Student: This site poses a mixed problem. The target offers the edge and face of some strands, where greasy side chains and a tryptophan sit among lysines and aspartates. Greasy surface wants to be covered, while charges want partners or water. How does one small helical protein serve both? The target is male reproductive-related protein A from Penaeus, and the binder is an 80-residue minibinder that meets it with helix 1 and helix 3.
Target sequence: MKLFPFVVLVALAVGLEARRIERQAPPLSTGHFSASQQGDALTKVSSKSDTRLGKTETGVKGMLANSGKLRGAADAQSADGGKTQSMYAGDMKGKGGMWADTKSSAGPKGQSSSTALKGYISDGGAISGSVGAGSTS
Starting binder sequence: DEDEKLVKEMVDFVLDVVDEIVEEKGLKESPKWAKVQRLVKDMYRRVLRVMREAKNSEELHISVIPILFSVVKKVRRVAQ

Here is the predicted structure of the unmutated complex.
């Protein structure tokens, strides 16, 4: 057990509150994204952490023209450890268009994530897709 | 309305892609900048026309997305 520089400090007036705290690097808020595409497509990804707020926002957006695939996932974790994530997957064969927008945000006030996947297909084509979003604290 | 909001989101996305190309290739410091600006202006004009003329959401989306892809491809060609 390695809590001691942390804990034993506690014993006295000094330590009450101890201060049982070891000094470590400040906790980080972090984010992760992944994405892939096939066909005539565009994808943009971003993740930004704000040290003043202890907050991270991660986003993935995608656009597809005609046959192809879009995949995206966006994760965020606050400095307090709460996590959220969201994802999309879309497939299209034929003439049409698809737009995807996924975002995950985590900070001291909580976590949120959302995903939208929209698409249109012309007669004789096929389109399918899935979205997901979830949080843990 | 929801269609107008969606088109705006897609346009903003494409403009971000164009801006990244412009920055990466230093196009604002190049004679090519005027051509990029004209391509973007033409894109806006075409998108606005589709928004006025489209009969429904399907026609709007099918018509707008190709316009947006076209401007990205043209800007990439200018940047080469």
């Amino acid at each position: 057990m390695k809590l001691f520089p942390f804990v034993v400090l506690v014993a006295l007036a000094v330590g009450l509150e101890a201060r049982r705290i070891e000094r470590q690097a400040p906790p980080l808020s972090t984010g992760h994204f992944s994405a892939s595409q096939q066909g005539d497509a565009l994808t943009k990804v971003s993740s930004k952490s704000d040290t003043r707020l202890g907050k991270t926002e991660t986003g993935v957006k995608g656009m597809l023209a005609n046959s192809g695939k879009l995949r995206g996932a966006a994760d965020a974790q606050s400095a307090d450890g709460g996590k959220t994530q969201s994802m999309y997957a879309g497939d299209m064969k034929g003439k049409g268009g698809m737009w995807a927008d996924t975002k995950s945000s985590a900070g001291p006030k909580g976590q949120s994530s959302s995903t939208a996947l929209k698409g249109y297909i012309s007669d004789g084509g096929a389109i399918s897709g899935s979205v997901g979003a979830g949080s843990t604290s | 309305d929801e269609d107008e909001k969606l088109v705006k989101e897609m346009v903003d996305f494409v403009l971000d892609v164009v801006d990244e190309i412009v920055e990466e290739k230093g196009l604002k410091e190049s004679p090519k900048w005027a051509k990029v600006q004209r391509l973007v202006k033409d894109m806006y004009r075409r998108v606005l026309r589709v928004m006025r003329e489209a009969k429904n959401s399907e026609e709007l989306h099918i018509s707008v997305i190709p316009i947006l892809f076209s401007v990205v491809k043209k800007v990439r060609r200018v940047a080469q």

Tutor: We take one swap at a time, each judged against the parent sequence, meaning the best design so far. Keep in mind that everything here, structures and outcomes alike, is computed and not measured, so whether any design really binds is unknown.

Student: Then start with E20S. Binder E20, on helix 1, forms a salt bridge with the target's K44. What happens when serine takes its place?

Tutor: Predicted affinity stays about level, so the parent sequence keeps E20. S20 has no lasting contact with the target. Perhaps the loss is tolerable because binder D16 also pairs with K44.

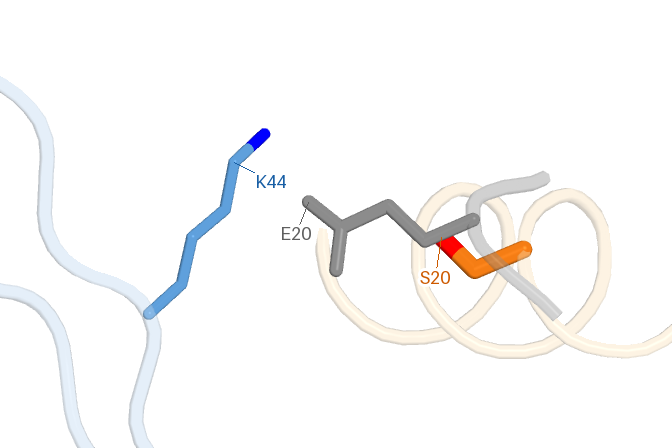
Close-up of E20S beside target K44, with the old side chain in gray, the new one in orange and the target in blue. Throughout, dashed lines are the polar contacts of just the one model drawn; the description keeps to bonds found in a majority of the models.

Student: Next is P66L, on helix 3. What does P66 do before the swap?

Tutor: It makes no lasting contact with the target. Even so, the swap is expected to enhance affinity, and the parent sequence now carries P66L. L66 only grazes the target's A65 and N66, while binder I62 gains contact with target G96 and D16 loses its packing against target K44. These contacts are too thin to explain the gain. Proline fits poorly inside a helix, so part of the benefit may lie in the binder itself.

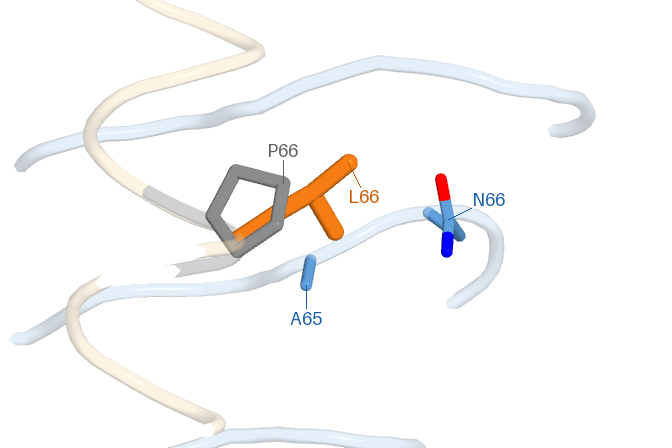
Close-up of P66L with target residues A65 and N66.

Student: What about E58I? Binder E58, also on helix 3, lies against the target's Y120.

Tutor: Affinity is expected to remain about the same, and E58 stays. I58 rests against the same tyrosine. Apparently either side chain offers enough carbon surface to sit beside that ring.

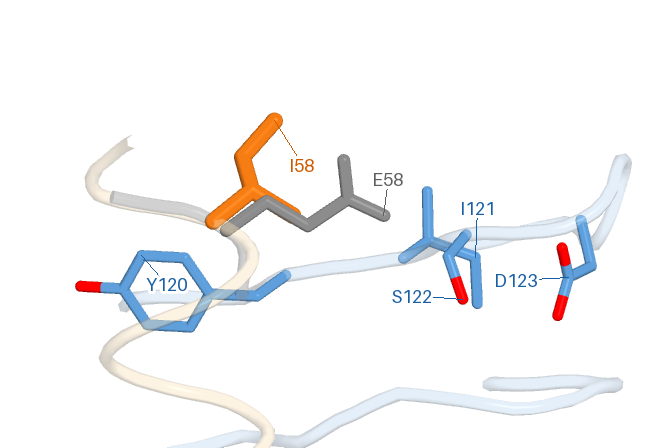
Close-up of E58I with target residues Y120, I121, S122 and D123.

Student: Now L6N, near the start of helix 1. L6 lies against the target's W99 and K118. Doesn't asparagine give up greasy contact?

Tutor: It does, yet predicted affinity rises, and L6N joins P66L in the parent sequence. N6 hydrogen-bonds to target K118 and rests against it, though the W99 contact is gone from this model. Binder I65 also loses its touch on target M98. A polar side chain probably suits a charged lysine better than leucine does.

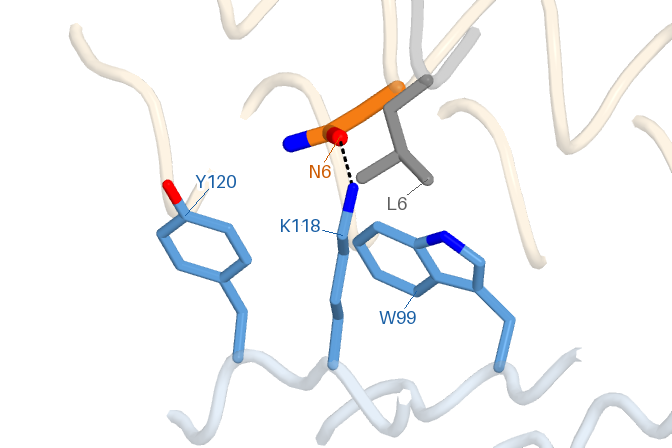
Close-up of L6N with target residues W99, K118 and Y120.

Student: One turn further along helix 1 comes E9F. What is E9 doing?

Tutor: Little: it grazes the target's W99 and K118, and in the starting design it sits near D101, a like charge. With phenylalanine there, predicted affinity rises by a large margin, so the parent sequence now has L6N+E9F+P66L. F9 lies against target K61, W99 and D101, and binder F13 gains contact with target T43. On the other side of the ledger, I65 loses target M63 and K73 loses its salt bridge with target D40. The likeliest reason is the broad aromatic surface now set against the tryptophan.

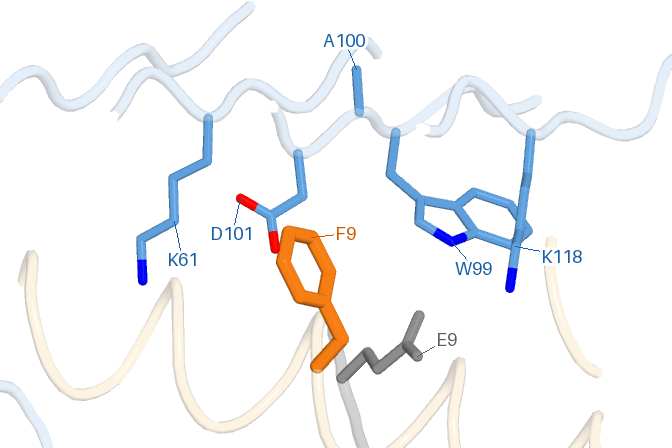
Close-up of E9F with target residues K61, W99, A100, D101 and K118.

Student: V17K puts a charge where binder V17 covers the target's L42. Does that hurt?

Tutor: The swap is expected to leave affinity about where it was, and V17 is kept. K17 still lies against L42, probably because lysine's long carbon chain can cover a greasy neighbor while its charge reaches elsewhere.

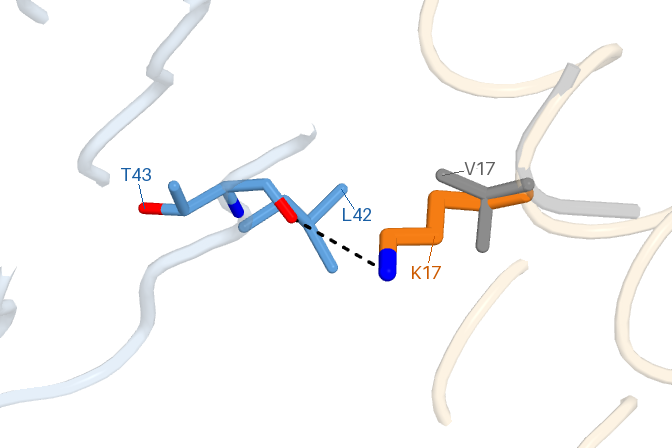
Close-up of V17K with target residues L42 and T43.

Student: On helix 3, binder H61 touches the target's W99 and Y120. How does H61S fare?

Tutor: It is expected to reduce affinity, so H61 stays. S61 still meets both aromatic residues, so the list of contacts alone doesn't show the difference. Serine is smaller and has no ring, and it likely covers less of them.

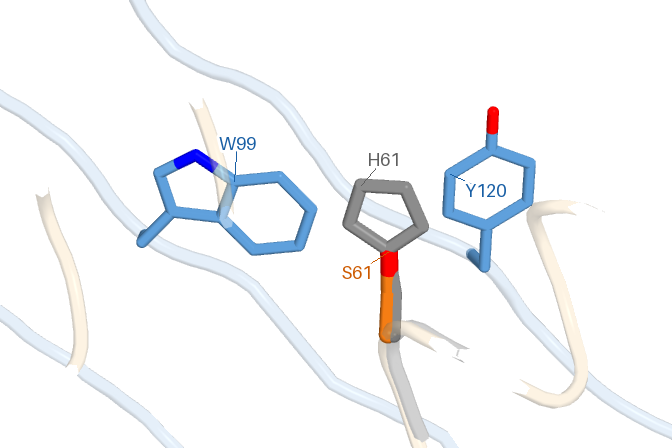
Close-up of H61S with target residues W99 and Y120.

Student: Let's return to position 6 with N6F. N6 now rests against the target's W99 and hydrogen-bonds to K118. Might a ring do more beside a tryptophan?

Tutor: The prediction is a steep fall in affinity, and N6 remains. The model doesn't settle on a trustworthy placement for F6, so its contacts can't be read. What can be said is that phenylalanine cannot make the side-chain hydrogen bond N6 offers K118, which may be part of the cost.

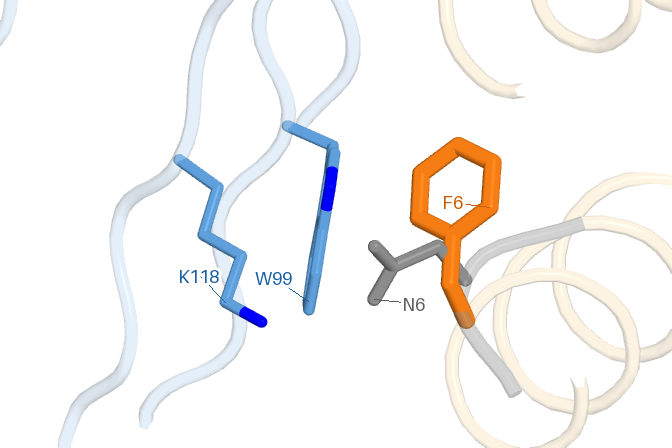
Close-up of N6F with target residues W99 and K118.

Student: F9M keeps position 9 greasy but drops the ring. F9 covers the target's K61, W99 and D101. Is greasiness enough?

Tutor: Evidently not in the model: predicted affinity falls heavily, and F9 stays. M9 keeps only W99. Binder V14 loses target M63 and D16 loses its salt bridge with target K61, although L68 gains M63 and K73 regains its salt bridge with D40. Methionine lacks the flat aromatic face, which seems to matter here.

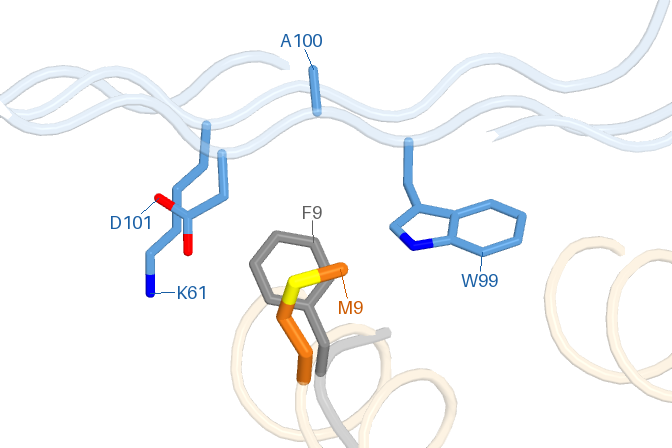
Close-up of F9M with target residues K61, W99, A100 and D101.

Student: L68I looks gentle, with the same atoms in a different branching. Binder L68 merely brushes the target's M63.

Tutor: Gentle or not, it is expected to reduce affinity greatly, so the parent sequence keeps L68. I68 actually sits more firmly against M63, while binder V14 loses its own contact there. Those changes don't account for so large a drop, and the cause remains open.

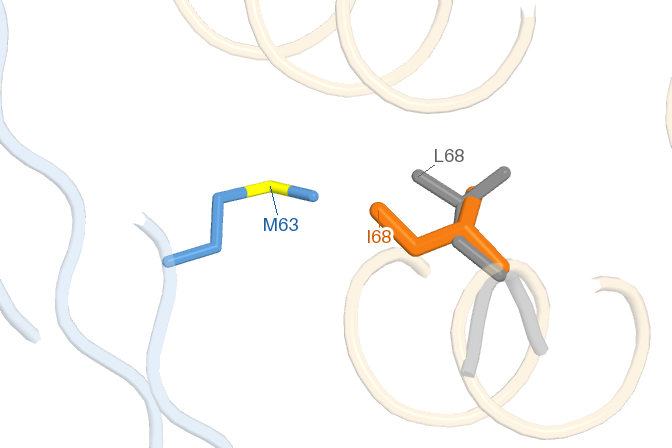
Close-up of L68I with target residue M63.

Student: And D12N, on helix 1? It removes a negative charge.

Tutor: D12 has no lasting contact with the target, and neither does N12. Predicted affinity barely moves, and D12 stays. With no contact at stake, there is little for the swap to change.

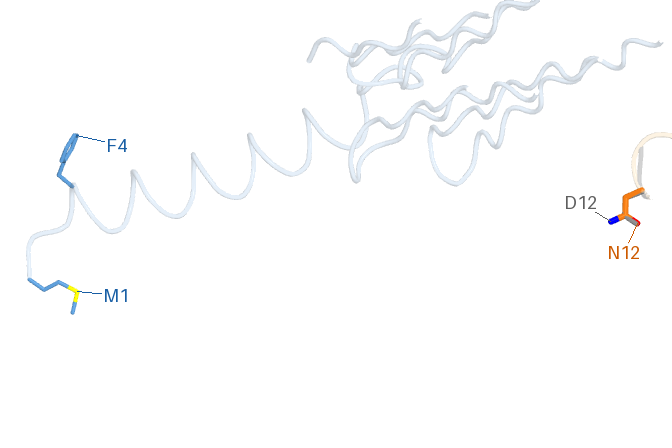
Close-up of D12N with target residues M1 and F4.

Student: F13Y adds a single hydroxyl. Binder F13 lies against the target's L42, T43, K44, K61, G62 and M63. Could tyrosine keep all that and add a hydrogen bond?

Tutor: In the model it adds several, from its side chain to the backbone of target L42, K44 and K61, and it keeps every packing contact except T43. Yet affinity is predicted to drop substantially, so F13 stays. Nearby, binder F9 loses K61 and D16 loses its salt bridge with K61, while I62 gains target S122 and K73 gains a salt bridge with D40. The likely lesson is that an added polar group is poorly suited to this snug, greasy spot.

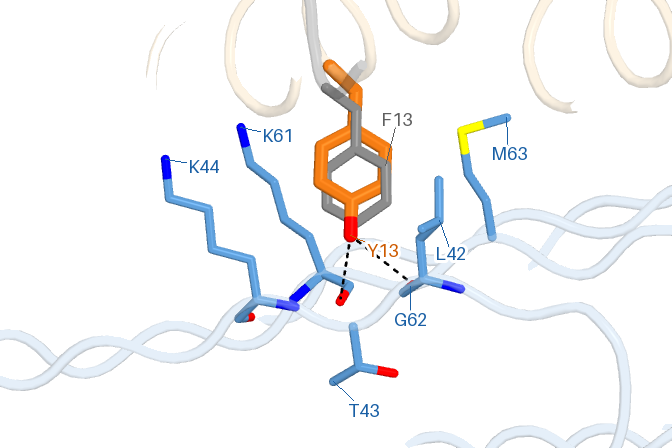
Close-up of F13Y with target residues L42, T43, K44, K61, G62 and M63.

Student: V14T trades a greasy side chain for a polar one of similar size. Binder V14 rests against the target's M63.

Tutor: Here affinity is expected to hold about steady, and V14 is retained. T14 only skims M63, while K73 gains a salt bridge with target D40. Threonine's similar size may soften the change.

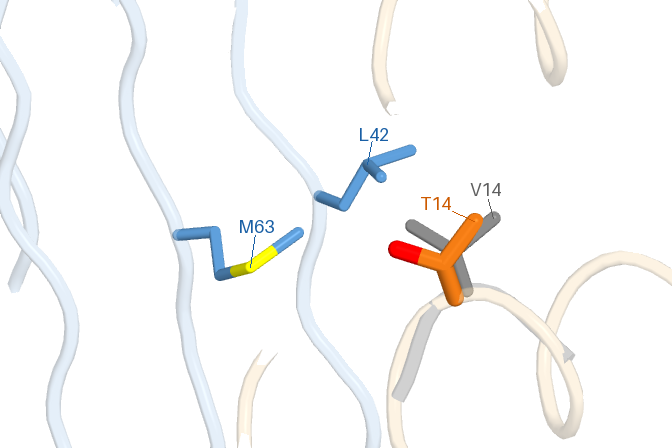
Close-up of V14T with target residues L42 and M63.

Student: What of F13R? The same six target residues are at stake, L42 through K44 and K61 through M63.

Tutor: Predicted affinity plunges, and F13 is kept. R13 touches only K61, which carries the same positive charge. Binder V14 also loses target M63, and E20 loses its salt bridge with K44. Repulsion from K61, together with the lost greasy cover, is the probable reason.

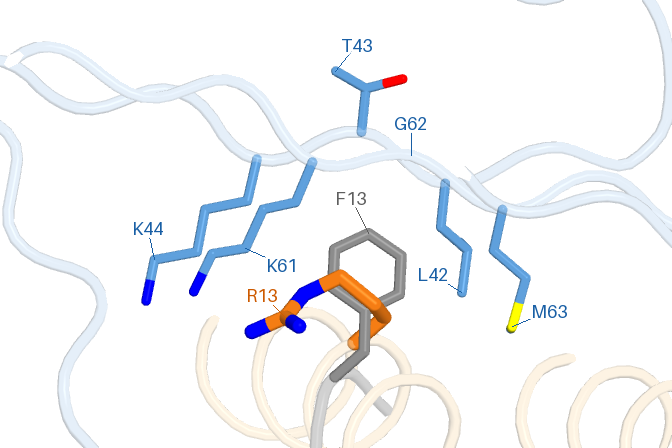
Close-up of F13R with target residues L42, T43, K44, K61, G62 and M63.

Student: Would a positive charge do better at position 9, where the target's D101 is close? F9K would replace the ring that covers K61, W99 and D101.

Tutor: The swap is expected to reduce affinity severely, so F9 holds its place. K9 touches W99 alone and makes no salt bridge with D101. Around it, N6 trades target W99 for K118, F13 gains W99 but loses G62, H61 gains a hydrogen bond to Y120, and D16 loses its salt bridge with K61. As with methionine, the missing aromatic ring is the simplest explanation.

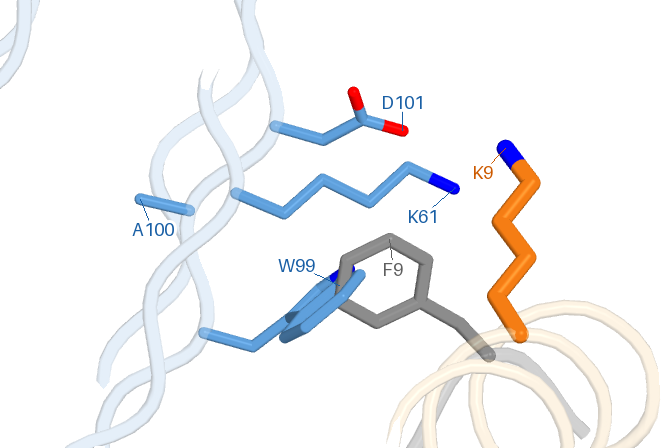
Close-up of F9K with target residues K61, W99, A100 and D101.

Student: Then I62N, on helix 3. Binder I62 lies against the target's K95, G96 and Y120.

Tutor: Predicted affinity falls a long way, and I62 stays. N62 keeps G96 and hydrogen-bonds to the backbone of target G97 and to S122, but it gives up K95 and Y120. Those polar contacts apparently don't repay the lost greasy cover.

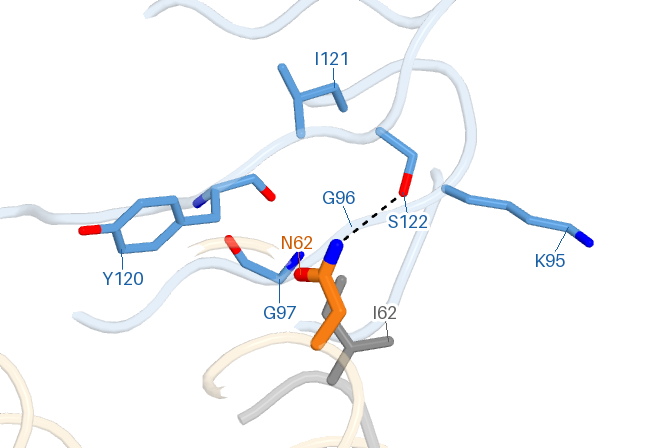
Close-up of I62N with target residues K95, G96, G97, Y120, I121 and S122.

Student: So which design stands at the end?

Tutor: The parent sequence with L6N+E9F+P66L is the overall best, with a predicted affinity far above the starting design's.
Final binder sequence: DEDEKNVKFMVDFVLDVVDEIVEEKGLKESPKWAKVQRLVKDMYRRVLRVMREAKNSEELHISVILILFSVVKKVRRVAQ

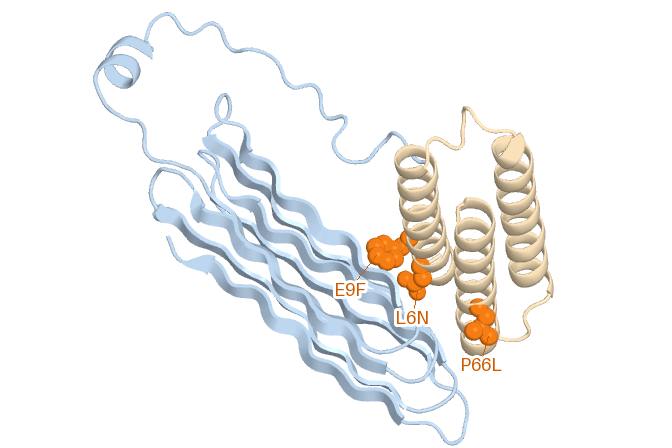
The whole final complex, target in pale blue and binder in pale orange, with the side chains that differ from the start shown as orange spheres.

Student: What does this target want from a binder, then?

Tutor: The predictions favor a greasy, aromatic center on helix 1. Position 9 wants phenylalanine against target W99, since glutamate, methionine and lysine all fare much worse. Position 13 wants plain phenylalanine across L42 to K44 and K61 to M63, where neither an added hydroxyl nor a positive charge is tolerated. On helix 3, isoleucine at 62 is favored over asparagine, and histidine at 61 over serine.

Student: And where does polarity belong?

Tutor: At position 6, near target K118, where asparagine is predicted to beat both leucine and phenylalanine. Acidic residues also suit the lysines: in the final model D16 pairs with K44 and K61, E20 with K44, and E2 with K118. Their weight is uncertain, because losing E20 costs little in the starting design and the other two are never tested. F69, which covers D40 to A65 in part, is likewise untested.

Student: What should I avoid?

Tutor: Avoid swapping central greasy contacts for hydrogen bonds, placing positive charge beside K61, and assuming that similar side chains are interchangeable. Leucine is favored at 66 over proline and at 68 over isoleucine, though the contacts explain neither. Positions 12, 14, 17, 20 and 58 look more forgiving, at least for the single swap tried at each.